The target is M-phase inducer phosphatase 1-like isoform X1 from Neoheterodontei, or possibly one domain of it. Its site combines a largely hydrophobic helical face with a more polar region of helices and loops, and a 79-residue minibinder engages it. All structures and binding outcomes here are computed predictions, not laboratory measurements.

Target sequence: MTPSRKKRRFQHCTTNPEPNSNSVTASLSPLSSVIQAVEKLTTGSDLAADGSRANSLPTIPGKHSDLSAISPETMSDVLNGVYDNRVDRATIIDCRYPYEYEGGHIKGAINLYTKDAVQKFLQETVTSSTTNHVLIFHCEFSSERGPKMYRFLRSLDREMNKDNYPRLNFPEIYLLEGGYKAFFYKCKEQCFPQTYKPMLHKEHKDELRHFRVKSKSWSAGDRSRQSVIKGTGMRLRF

Starting binder: MLEFLIKLAKKLLKTEYDEYDEESFEEFIKEFERYAKKNGVSKKDVEDVKYISREFFKLYQQGNKFILQKLLNITKALQ

Predicted complex (target, then binder):
């Protein structure tokens, strides 16, 4: 029981500094006006990214405040069909390098560790307004590789739909908080094989160097990035 | 204060996706904090600018440039 629940006065009340002056502060400071605009234009934190509906999966606060994060327990529930009444298809995208994925991964996950692979997935995956297809990204810890691919796919999706804002092909994208490591230690039976191989595994240093170069060179000069940004992705304008 | 927000929004709008990362954002925040300390900016204003800046950055990360552009326009009108 939290005894001093008597929180701050409701900011919403905005007890005007009563008319003792109608100074600049009384008329909302410029910063306060910008804050109001931000809050008005970004409402619905529990909504899908196109604002069309509530998120189908329960979310938690995560390390990345701009991303919709789910717990390992929610991921387990997805795999067990708990959300089948709201989710028609869930695709789990493991952004780890192939030796990590082969060393153990969430059952049914696909391994996409390059931006080209994610772009190809987006281009080849047919979407329907009547089908709720959610995407769940993760990497080893969901600290870097997973969030980057999540953001990359969302950015491509926004560009493809720029003339029809706020529509998205994938309005529900989630990040598995804690990544494969957290999921493995809580839900080992839903992994195959039931093992965990870290990115920095000593026996894979040459593979780490190889895949790090492969994934980075694509990012640095990738024609698909230029294509998406300049609108030359006319074949991405559906 | 608004000039920092305007500078950030303009930078984000002209920057291709994922080229402005969390490190870039933290550098922007540190630059603002140095300015605020040097110029005696109130705690409330510091917190407000940091809050707004984070929200601008989140919109950029989400690829939501139409909302970010609207916010830039509003911010410029209040200057």
């Amino acid at each position: 029981m939290t005894p001093s629940r008597k929180k701050r006065r409701f900011q919403h009340c905005t007890t005007n500094p009563e008319p003792n002056s109608n100074s600049v502060t009384a008329s909302l400071s410029p910063l306060s006006s910008v804050i109001q605009a931000v809050e008005k234009l970004t409402t619905g934190s529990d909504l899908a990214a196109d604002g069309s509906r509530a998120n189908s999966l329960p979310t938690i606060p995560g390390k990345h405040s701009d991303l919709s994060a789910i717990s390992p327990e929610t991921m387990s529930d997805v795999l067990n069909g708990v959300y089948d009444n709201r989710v028609d298809r869930a695709t789990i995208i493991d952004c780890r390098y192939p030796y990590e994925y082969e060393g153990g991964h969430i059952k049914g996950a696909i391994n996409l560790y390059t931006k080209d692979a994610v772009q190809k997935f987006l281009q080849e995956t047919v979407t329907s307004s009547t089908t709720n297809h959610v995407l769940i990204f993760h990497c080893e810890f969901s600290s870097e590789r997973g969030p980057k691919m999540y953001r990359f796919l969302r950015s491509l999706d926004r560009e493809m739909n720029k003339d029809n804002y706020p529509r998205l092909n994938f309005p529900e994208i989630y990040l598995l908080e804690g990544g494969y490591k957290a999921f493995f230690y809580k839900c080992k039976e839903q992994c195959f094989p039931q093992t965990y191989k870290p990115m920095l595994h000593k026996e894979h240093k040459d593979e780490l160097r190889h895949f790090r170069v492969k994934s980075k060179s694509w990012s640095a000069g990738d024609r698909s990035r230029q294509s998406v940004i300049k609108g030359t992705g006319m074949r991405l304008r559906f | 204060m608004l000039e920092f927000l305007i500078k950030l929004a303009k930078k984000l709008l002209k920057t291709e996706y994922d080229e402005y990362d969390e490190e870039s954002f933290e550098e922007f925040i540190k630059e603002f904090e140095r300015y605020a300390k040097k110029n005696g900016v109130s705690k409330k204003d510091v917190e407000d600018v940091k809050y707004i800046s984070r929200e601008f950055f989140k919109l950029y990360q989400q690829g939501n440039k139409f909302i970010l552009q609207k916010l830039l326009n509003i911010t410029k009108a209040l200057q």

The binder's third and fourth helices cover target Leu31, Val34, Ile35, Val38 and Leu41. Each variant is made from, and compared with, the best design so far, called the incumbent.

Variant 1 changes glutamate 16 to proline, lysine 58 to isoleucine and phenylalanine 66 to isoleucine. Glu16, in a loop, has no stable target contact; Lys58, in helix 3, touches target Ser65 and Asp66; Phe66, in helix 4, meets target Tyr165. The predicted call is essentially unchanged binding, so the incumbent stays. Ile58 keeps only Asp66, Ile66 keeps Tyr165, and the shifted binder gains backbone hydrogen bonds to target Arg158, perhaps offsetting lost packing.

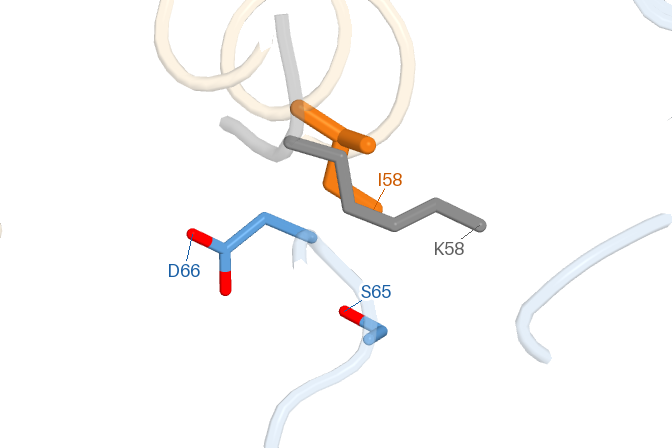
Lysine 58 to isoleucine, with the old side chain gray, the new one orange, and target Ser65 and Asp66 blue. Each close-up shows one of several predicted models, with close polar atoms joined by dashes; the text follows the consensus of the predictions, so the two can differ.

Variant 2 changes lysine 11 to threonine, at a helix 1 position without lasting target contact. If this mutation were made, binding would probably be untouched, and it is not adopted. Thr11 also finds no partner, which likely explains the indifference.

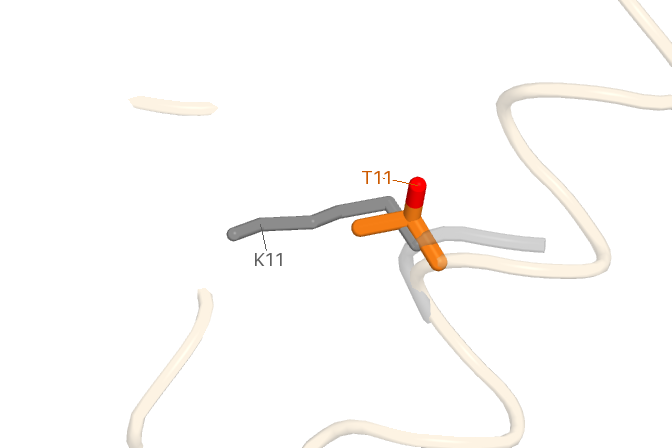
Lysine 11 to threonine, with no target residue near enough to draw.

Variant 3 combines lysine 11 to threonine, lysine 58 to isoleucine and, in helix 4, lysine 76 to glutamate. Only Lys58 contacts the target, at Ser65 and Asp66. With these mutations, the modelled association seems to hold, and the incumbent remains. The binder shifts and Ile58 again keeps only Asp66, suggesting that packing against Ser65 is dispensable.

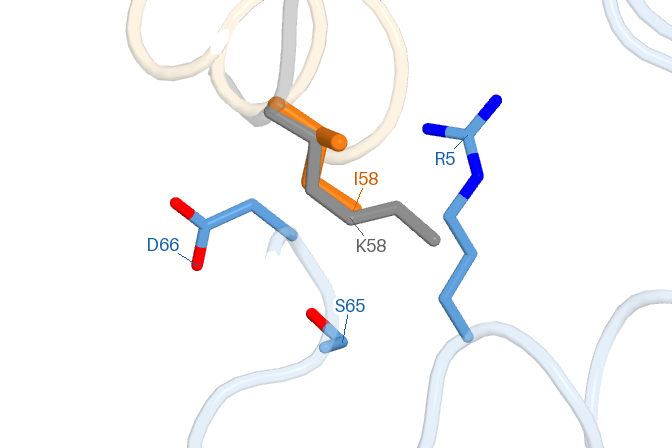
Lysine 58 to isoleucine, near target Arg5, Ser65 and Asp66.

Variant 4 changes leucine 2 to aspartate, tyrosine 51 to isoleucine and asparagine 64 to valine. Leu2, in helix 1, touches target Pro30; Tyr51, in helix 3, rests on target Ile35 and hydrogen-bonds to Glu39; loop residue Asn64 hydrogen-bonds to target Tyr165. Per the model, the set probably impairs recognition severely, and it is rejected. No reliable bound arrangement emerges. Placing charge beside a hydrophobic patch or removing hydrogen-bonding groups could each be responsible.

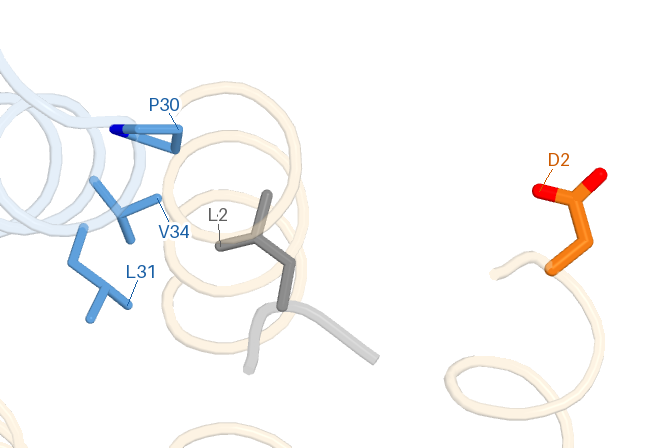
Leucine 2 to aspartate, overlaid on the incumbent's pose beside target Pro30, Leu31 and Val34.

Variant 5 changes lysine 11 to threonine and tyrosine 17 to proline. Lys11 has no target partner, while loop residue Tyr17 lies against target Phe152 and Ser155. The prediction is greatly enhanced binding, and both mutations enter the incumbent. Pro17 retains only Ser155. Since Thr11 alone is neutral, proline is the likely cause, perhaps because its ring restrains the loop in a suitable shape.

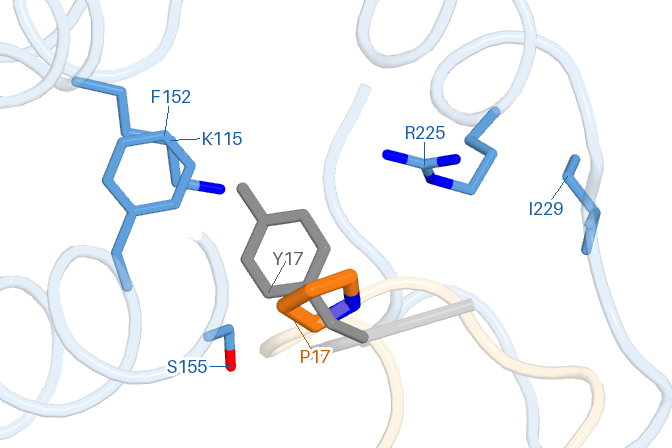
Tyrosine 17 to proline, near target Lys115, Phe152 and Ser155.

Variant 6 changes phenylalanine 66 to glutamate, replacing the ring that meets target Tyr165. Were this mutation made, binding would probably be badly compromised, so Phe66 stays. Glu66 still reaches Tyr165, but binder Asn64 loses its hold on that residue. A carboxylate is presumably a poor substitute for a nonpolar surface against an aromatic ring.

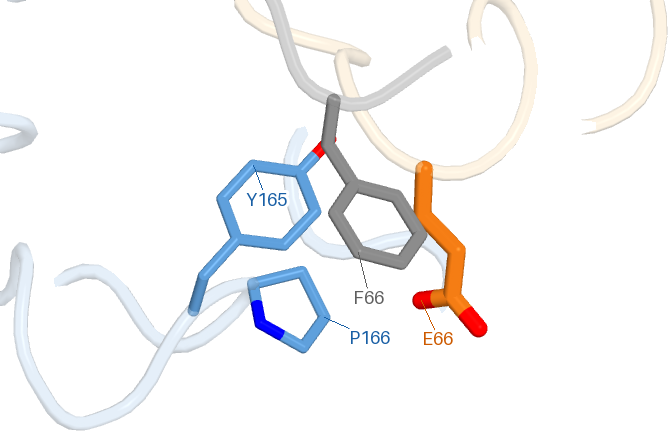
Phenylalanine 66 to glutamate, beside target Tyr165 and Pro166.

Variant 7 changes valine 49 to tryptophan, tyrosine 51 to phenylalanine and phenylalanine 66 to tryptophan. These helical residues touch target Leu31, Ile35 and Tyr165, respectively. The computed association seems to deteriorate sharply, and the set is discarded. Trp49 only grazes Leu31, the other two keep their partners, and binder Asn64 leaves Tyr165. The bulky tryptophans may displace the binder, although no mutation is tested separately.

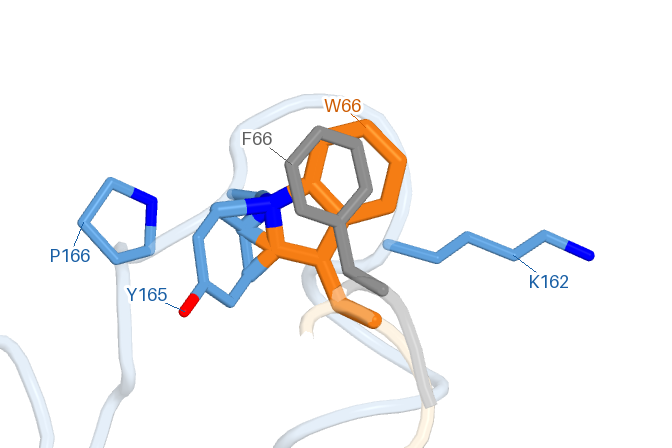
Phenylalanine 66 to tryptophan, near target Lys162, Tyr165 and Pro166.

Variant 8 changes lysine 14 to glutamate, at a helix 1 position with no persistent target contact. According to the model, recognition probably remains intact, and the incumbent stands. The binder shifts, but Glu14 is also unengaged, so this charge appears to matter little by itself.

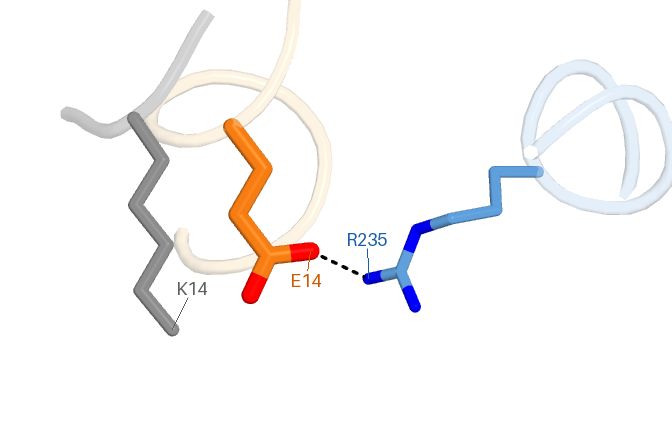
Lysine 14 to glutamate, with target Arg235.

Variant 9 changes glutamate 16 to proline, valine 41 to alanine and glutamine 62 to asparagine. The first two are loop residues without steady target partners; Gln62, in helix 3, hydrogen-bonds to the backbone of target Asp66. The predicted call is much reduced binding, and nothing is kept. Asn62 still bonds to Asp66, but the binder moves and its Gln61 loses that residue. New contacts form elsewhere, so the contacts do not clearly explain the decline.

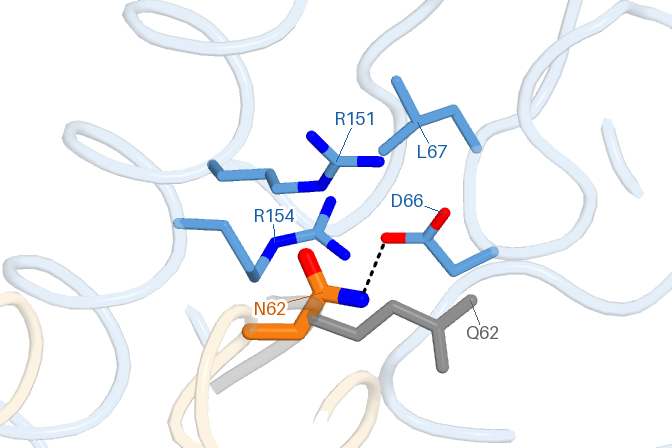
Glutamine 62 to asparagine, near target Asp66, Leu67, Arg151 and Arg154.

Variant 10 changes lysine 14 to glutamate, serine 24 to aspartate in helix 2, and glutamine 62 to asparagine. Only Gln62 engages the target, at Asp66. If these mutations were made, binding would probably be improved, and all three are carried forward. Asn62 hydrogen-bonds to Asp66, binder Pro17 moves from target Ser155 to Leu156, and binder Asp18 settles against target Lys115 and Phe152. This reseating may help, but Asn62 also occurs in variant 9 and cannot take sole credit.

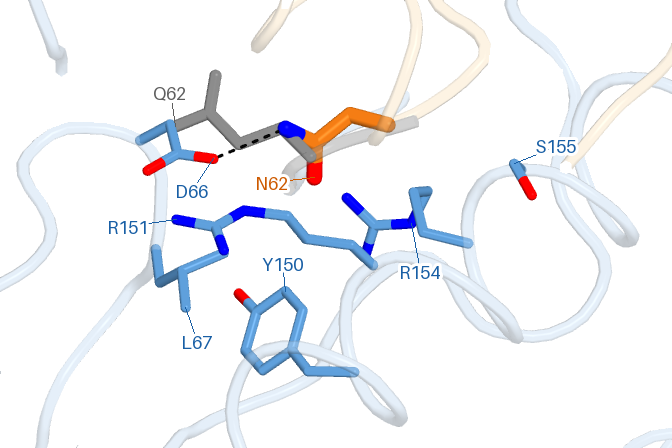
Glutamine 62 to asparagine, among target Asp66, Tyr150, Arg151 and Arg154.

Variant 11 changes aspartate 18 to asparagine and isoleucine 74 to valine. Loop residue Asp18 forms a salt bridge with target Lys115 and touches Phe152; Ile74, in helix 4, meets target Ala37. With this pair, the predicted association seems to deteriorate greatly, and neither is retained. Asn18 lies against target Phe152 and Trp218, while Val74 keeps Ala37. Losing Lys115, thinning the hydrophobic packing, or both may account for the result.

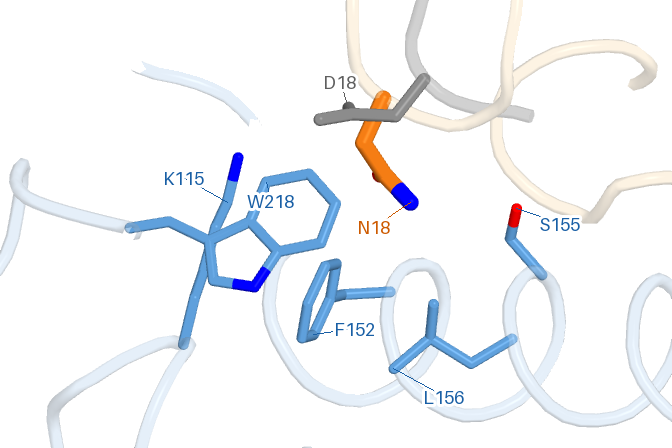
Aspartate 18 to asparagine, near target Lys115, Phe152 and Trp218.

Variant 12 changes aspartate 18 to glycine, removing the side chain that pairs with target Lys115. Per the model, this probably enhances recognition, and Gly18 joins the incumbent. Its backbone hydrogen-bonds to Lys115. In the shifted complex, binder Pro17 regains target Ser155 and binder Lys7 reaches target Phe238, although binder Asn64 loses its hydrogen bond to target Tyr165. Glycine's conformational freedom may let the main chain stand in for the salt bridge.

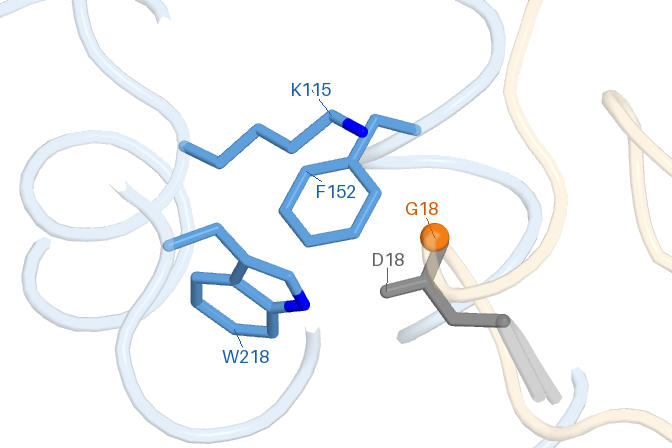
Aspartate 18 to glycine, near target Lys115, Phe152 and Trp218.

Variant 13 changes glutamate 55 to lysine and phenylalanine 66 to glutamate. Glu55, in helix 3, touches target Val38, and Phe66 touches target Tyr165. The prediction is far weaker binding, so the incumbent stays. Lys55 keeps Val38 and adds target Ser65, but Glu66 disengages and binder Pro17 leaves its helical patch. Variant 6 makes Glu66 the likelier cause, without clearing Lys55.

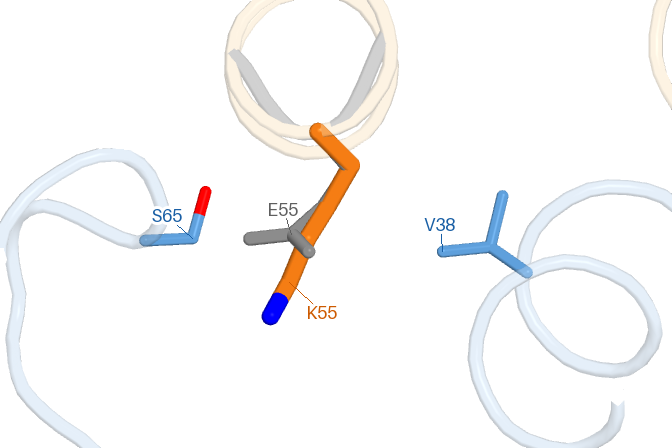
Glutamate 55 to lysine, with the incumbent overlaid on the new pose beside target Val38 and Ser65.

Variant 14 changes lysine 7 to arginine, glutamate 27 to arginine and glutamate 33 to leucine. Lys7, in helix 1, touches target Phe238; the helix 2 glutamates lack stable target contacts. Were these mutations made, binding would probably be unaffected, and they are not adopted. None of the new residues holds the target, suggesting that the Lys7 contact contributes little.

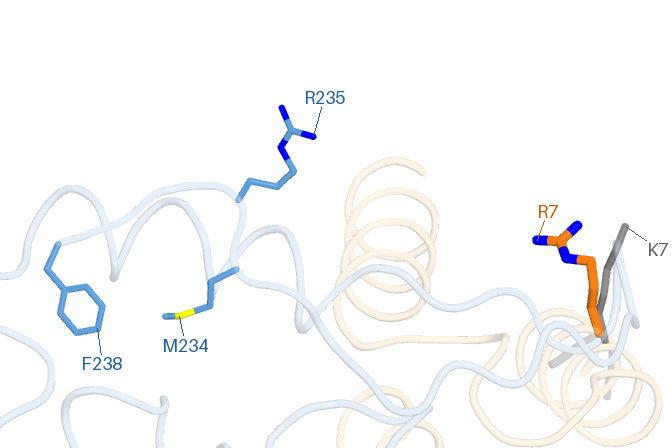
Lysine 7 to arginine, near target Met234, Arg235 and Phe238.

Variant 15 changes phenylalanine 25 to leucine and lysine 70 to glutamate. Phe25, in helix 2, has no regular target partner, and Lys70, in helix 4, only brushes target Leu41. The modelled association seems to deteriorate markedly, and the pair is rejected. Leu25 grazes target Leu236 and Glu70 rests on Leu41, while binder Pro17 loses target Leu156 and Glu159, and binder Asn62 loses its bond to target Asp66. Altered internal packing or a carboxylate against leucine might drive this rearrangement.

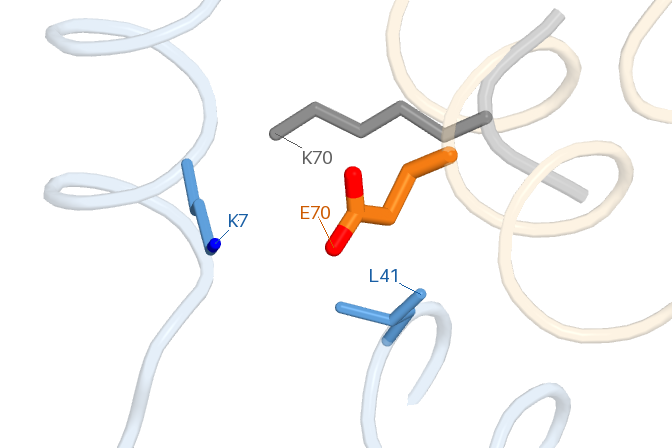
Lysine 70 to glutamate, near target Lys7 and Leu41.

The best design overall is variant 12, which carries Thr11, Glu14, Pro17, Gly18, Asp24 and Asn62. Its interface is confidently modelled, and its predicted binding is far better than that of the starting design.

Final binder: MLEFLIKLAKTLLETEPGEYDEEDFEEFIKEFERYAKKNGVSKKDVEDVKYISREFFKLYQNGNKFILQKLLNITKALQ

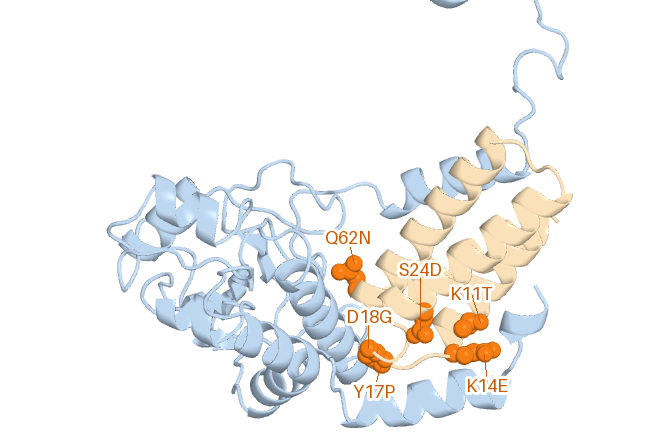
The final complex, with the target pale blue, the binder pale orange and the side chains that differ from the start as orange spheres.

For this target, the predictions favor a nonpolar binder face, with Val49, Ile52, Ile67, Leu71 and Ile74 covering the target helix from Leu31 to Leu41, and Tyr51 adding a hydrogen bond to target Glu39. Binder position 66 suits a hydrophobic side chain against target Tyr165, and position 62 an amide that can bond to target Asp66. In the binder's first loop, backbone shape appears to matter more than side-chain size: Pro17 lies against target Ser155, Leu156 and Glu159, while Gly18 offers its backbone to target Lys115.

The predictions most clearly disfavor glutamate at binder position 66. More tentatively, because the mutations come in groups, they argue against crowding the interface with tryptophans, placing carboxylates against hydrophobic target residues, or leaving target Lys115 without a partner.